# Antibody design against a Bacillota HIT protein

The target is the cell-cycle regulation histidine triad (HIT) protein from Bacillota.

Target sequence: MSNNDNCVFCNPENEKRQNEILSNESCIFFQMPQEILIGSGLIVPRRHRVNVFELTDKEWNDTFSLVKEVKEHLDRLHNPDGYNLQWNTNGAAGQHLFHSHLHVIPRFVDEPLVGKDLRSFLGKEDNRRKSVV

Starting Fv, with VH and VL each numbered sequentially: VH: QVQLVQSGAEVKKPGSSVKVSCKASGGSIEYTAIHWVRQAPGQGLEYLGYILFYDGFANYNEKFKGRVTITADKSTSTAYMELSSLRSEDTAVYYCARSDYNSEDYGIDYWGQGTMVTVSS VL: DVVMTQSPLSLPVTLGQPASISCRSSQSLLNEFGDYALYWFQQRPGQSPRRLIYKASNRFSGVPDRFSGSGSGTDFTLKISRVEAEDVGVYYCMQAVELRHTFGQGTKLEIK

All structures here are computed, so every effect on binding is a prediction rather than a measurement.

## Round 1: VH F57W

VH F57W against the reference, initially the starting design: predicted binding favors the reference. The swap puts a larger aromatic ring in CDR-H2. Neither design docks convincingly, so no contact can be blamed.

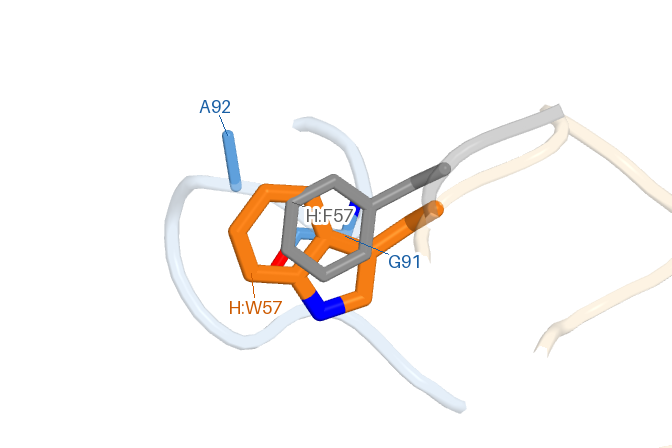
VH F57W near target G91 and A92, with the old side chain gray, the new one orange and target residues blue. Only one of the repeated predictions is pictured each time, with dashes for its possible hydrogen bonds; the text goes by what most predictions agree on, which may be fewer bonds.

## Round 2: VH F57L

After VH F57L, the binder is predicted to bind more loosely. Leucine stays hydrophobic but gives up the flat ring. The pose remains uncertain and offers no explanation, and F57 stays.

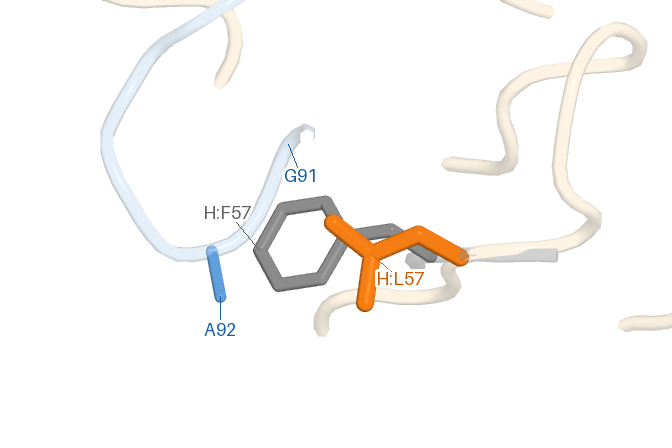
VH F57L near target G91 and A92.

## Round 3: VH D55Y

Following VH D55Y, the modeled complex shows impaired binding. A small CDR-H2 acid becomes a bulky aromatic, again without a trustworthy placement on the target. The swap is dropped.

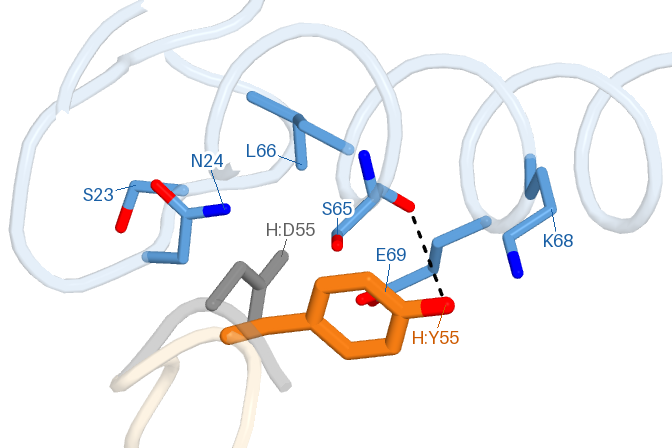
VH D55Y, with the old binder overlaid on the new pose, near target S23, N24, S65, L66, K68 and E69.

## Round 4: VH D55N

VH D55N against the reference: the predicted advantage goes to the reference. Asparagine keeps roughly the shape of aspartate without its charge. That hints at a use for the charge, though neither model is reliable enough to identify a partner.

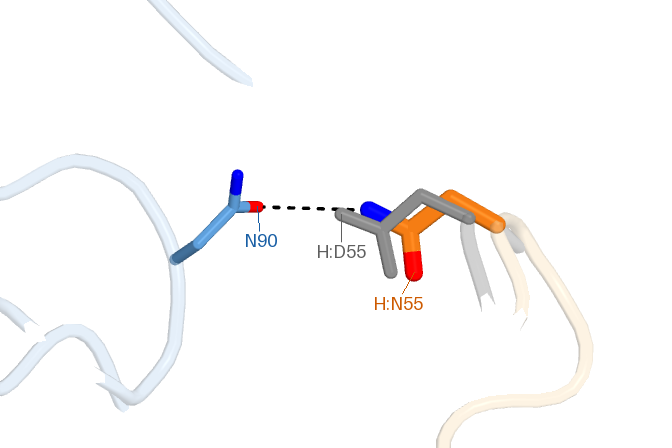
VH D55N, with the old binder overlaid on the new pose, near target N90.

## Round 5: VL S28F

After VL S28F, the binder is expected to bind about as before. A large hydrophobic ring in place of this CDR-L1 serine leaves the docking unresolved, and S28 stays.

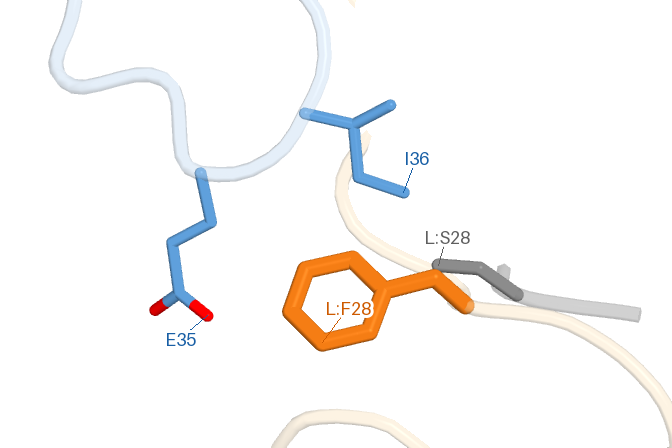
VL S28F near target E35 and I36.

## Round 6: VH Y54G

Following VH Y54G, the complex shows weaker predicted binding. Glycine removes an aromatic surface and makes CDR-H2 more flexible. Either could matter, but without a dependable pose the cause stays open.

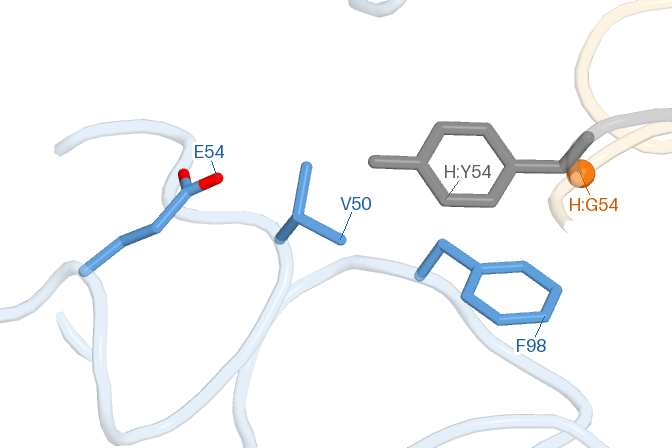
VH Y54G near target V50, E54 and F98.

## Round 7: VH D55K

VH D55K against the reference: computed binding favors the reference. The charge is reversed and the pose is still uncertain. Aspartate now outperforms an aromatic, an amide and a base, suggesting a preference for a small acid here.

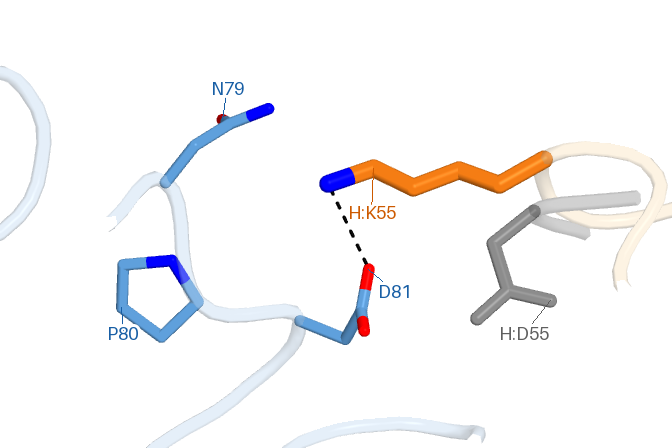
VH D55K, with the old binder overlaid on the new pose, near target N79, P80 and D81.

## Round 8: VH N102L and S103T

After VH N102L and S103T, the binder is predicted to bind far more tightly, and a well-defined pose appears. In CDR-H3, L102 rests against target C7 and makes a main-chain hydrogen bond with the backbone of target V8. VH T103 only grazes target N6 and L97.

The hydrophobic leucine plausibly seats the loop where the backbones can pair, but neither swap is tested alone. Both enter the reference.

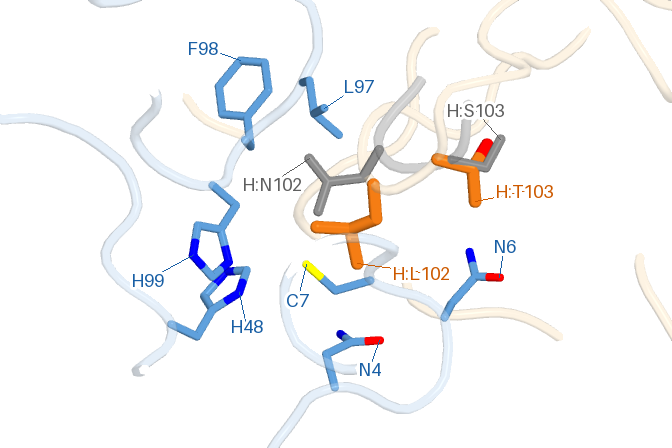
VH N102L and S103T near target N4, N6, C7, H48, L97, F98 and H99.

## Round 9: VL E32M

Following VL E32M, the modeled complex shows impaired binding. In the reference, this CDR-L1 glutamate hydrogen-bonds to target H96, lies against target H103 and bonds through its backbone to target Q34. With methionine the pose becomes unreliable, perhaps because a thioether is a poor hydrogen-bond partner for histidine. E32 stays.

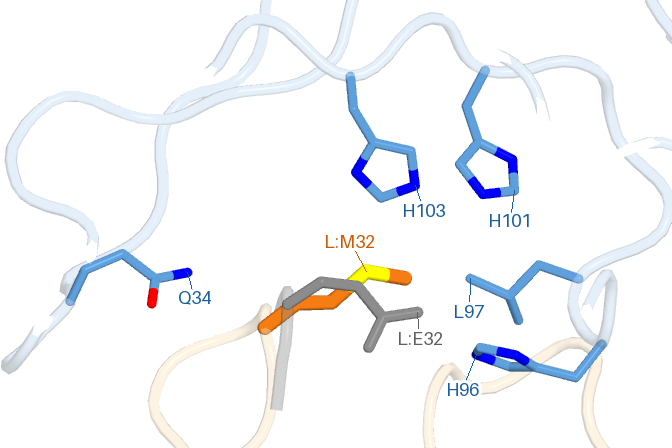
VL E32M near target Q34, H96, L97, H101 and H103.

## Round 10: VH F57T, VH L102H and VL Y36H

VH F57T, VH L102H and VL Y36H against the reference: a large predicted advantage to the reference. Beforehand, VH F57 covers target G91 and A92, VH L102 engages target C7 and V8, and VL Y36 hydrogen-bonds to target E35.

The variant has no credible docking. Putting polar groups at both packing sites may contribute, but the loss cannot be divided among the swaps.

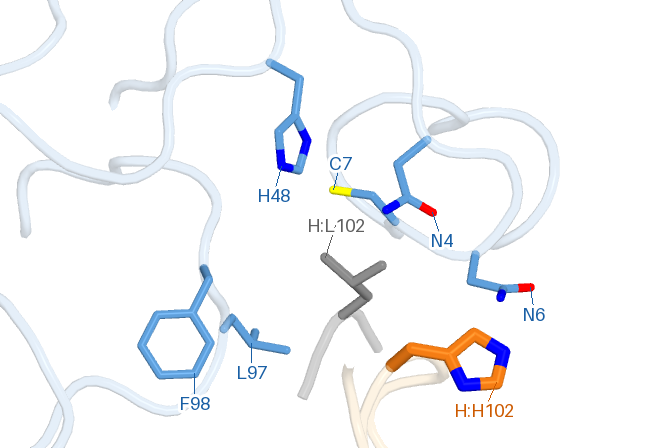
VH L102H near target N4, N6, C7, H48, L97 and F98.

## Round 11: VH F57L

After VH F57L, now made on the round 8 reference, the binder is expected to bind more loosely. Leucine still meets target G91 and A92. Elsewhere, VH L52 loses target F98, while VL F33 gains target F9. A flat ring may suit this small-residue surface better than a branched chain, so F57 stays.

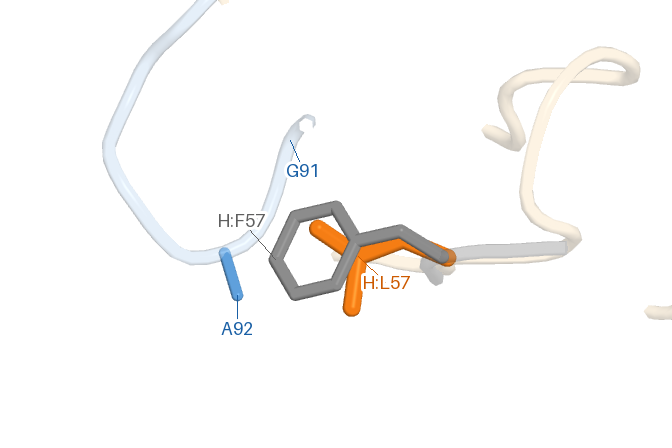
VH F57L beside target G91 and A92.

## Round 12: VH D100Y, T103H and E104I

Following VH D100Y, T103H and E104I, the complex shows poorer computed binding. In CDR-H3, D100 brushes target N6, whereas Y100 finds no lasting partner. VH H103 goes beyond threonine's light touch, packing against target N6 and bonding to its backbone. VH I104 keeps target V8 and removes an acid near target E15, but gives up target M32 and the hydrogen bond to target Q18.

Although VL F33 gains target F9, VH Y31 loses target V50 and F98, and VH Y101 loses its backbone pairing with F98. The losses around F98 may outweigh the gains. None of the swaps is kept.

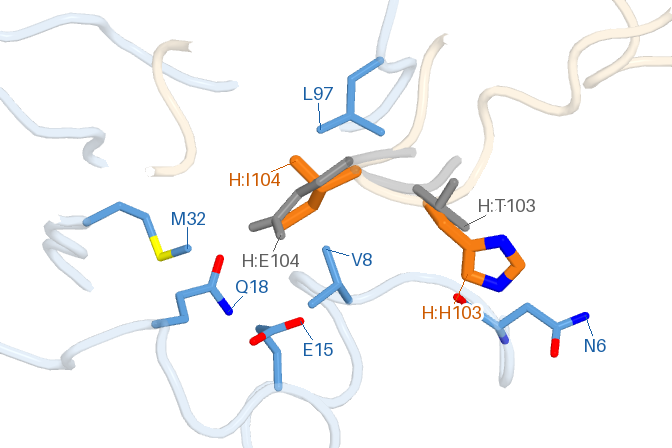
VH E104I and T103H near target N6, V8, E15, Q18, M32 and L97.

## Round 13: VL G34L

VL G34L against the reference: a tie in predicted binding. The CDR-L1 glycine skims target R17, M32, P33 and Q34, while leucine settles against target Q34 and L37. In exchange, VL L30 and Y36 lose target E35, and VL E32 loses its backbone bond to target Q34. The changes appear to cancel, and G34 stays.

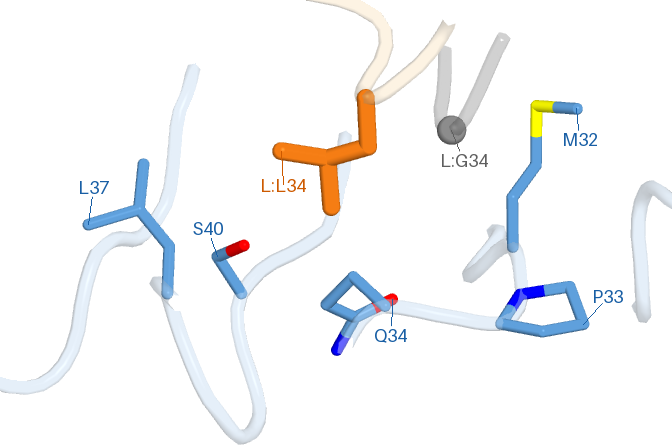
VL G34L near target M32, P33, Q34, L37 and S40.

## Round 14: VL D35N

After VL D35N, the binder is predicted to bind more tightly. The CDR-L1 salt bridge to target R17 becomes a hydrogen bond, and VL L30 gains contact with target Q34. A neutral amide may engage the arginine at a lower cost in shedding water. N35 joins the reference.

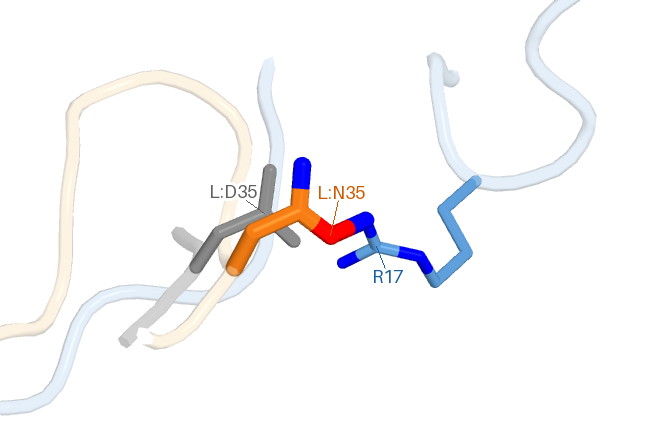
VL D35N beside target R17.

## Round 15: VL N58D

Following VL N58D, the modeled complex shows improved binding. Neither residue at this CDR-L2 position holds a stable contact with the target. Elsewhere, VH E104 gains target F9, while VL L30 loses target Q34 and VL F33 loses target M32. These shifts do not clearly explain the gain, but D58 is carried forward.

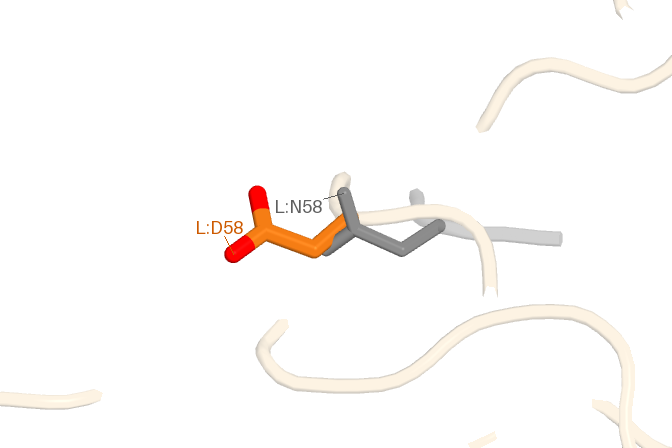
VL N58D, with no target residue close enough to be drawn.

## Round 16: VH Y31N

VH Y31N against the reference: predicted binding favors the reference by a wide margin. The CDR-H1 tyrosine lies against target V50 and F98, whereas asparagine only just reaches target N4. VH Y101 also loses its backbone bond with target F98, and VH L102 loses its packing against target N6 and C7. The ring seems both to cover a hydrophobic patch and to help keep CDR-H3 seated.

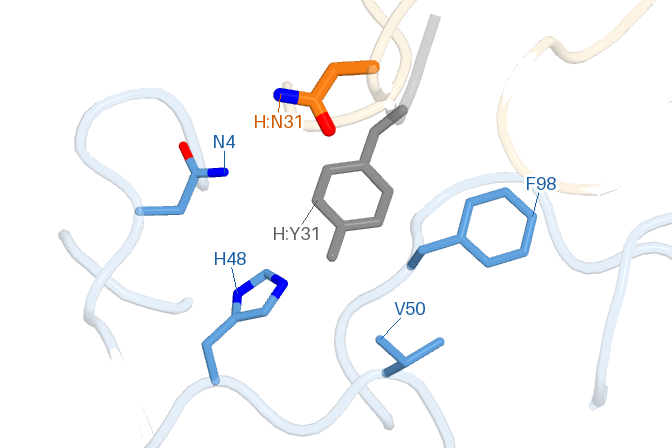
VH Y31N near target N4, H48, V50 and F98.

## Round 17: VH F57Y, Y101Q and E104Q

After VH F57Y, Y101Q and E104Q, the binder is expected to bind more tightly. VH Y57 keeps a ring over target G91 and A92. VH Q101 retains the packing and backbone pairing with target F98, and trades packing against target H96 for a hydrogen bond to its backbone. VH Q104 keeps target V8 and F9, bonds to target Q18 and no longer sets a negative charge near target E15. VH D55 also gains contact with target N90.

Relief of repulsion and the new hydrogen bonds are plausible causes, though no swap is isolated. All three are kept.

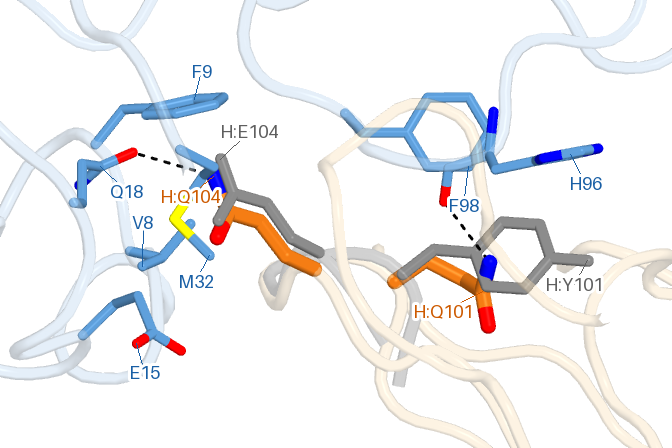
VH E104Q and Y101Q near target V8, F9, E15, Q18, M32, H96 and F98.

## Final design

The round 17 variant is the best overall, with a confidently modeled interface and far better predicted binding than the start. It carries VH F57Y, Y101Q, N102L, S103T and E104Q, plus VL D35N and N58D.

Final sequence: VH: QVQLVQSGAEVKKPGSSVKVSCKASGGSIEYTAIHWVRQAPGQGLEYLGYILFYDGYANYNEKFKGRVTITADKSTSTAYMELSSLRSEDTAVYYCARSDQLTQDYGIDYWGQGTMVTVSS VL: DVVMTQSPLSLPVTLGQPASISCRSSQSLLNEFGNYALYWFQQRPGQSPRRLIYKASDRFSGVPDRFSGSGSGTDFTLKISRVEAEDVGVYYCMQAVELRHTFGQGTKLEIK

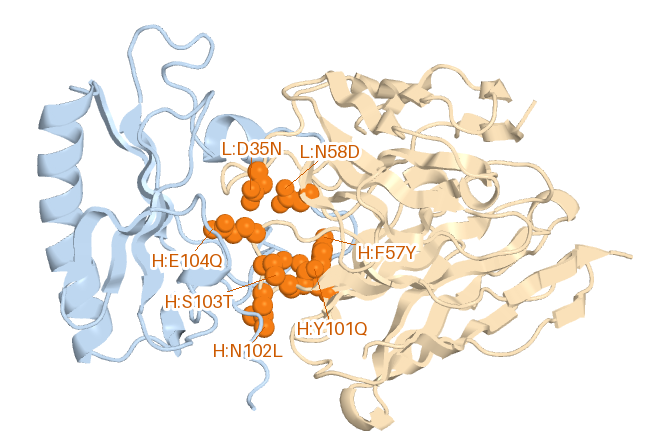
The final complex, with the target pale blue, the binder pale orange and side chains that differ from the start as orange spheres.

## What this target wants

The predictions favor hydrophobic cover for target V50 and F98, supplied by VH Y31 and Y54, with VH L52 also against F98. They also favor a CDR-H3 that pairs backbones with target F98 and V8 through VH 101 and 102. The preferred loop has leucine at 102 against target C7, threonine at 103 and neutral glutamines at 101 and 104, though this evidence comes from combined swaps. In CDR-H2, the models prefer aspartate at VH 55 and phenylalanine or tyrosine at VH 57, over target G91 and A92.

On VL, they favor glutamate at 32 for target H96, asparagine at 35 for target R17 and, for unclear reasons, aspartate at 58.

The predictions argue against shrinking VH Y31 or Y54, placing tryptophan or leucine at VH 57, or replacing the acids at VH 55 and VL 32. Added bulk that costs existing contacts brings no predicted gain, and every well-defined pose that loses contact with target F98 fares worse.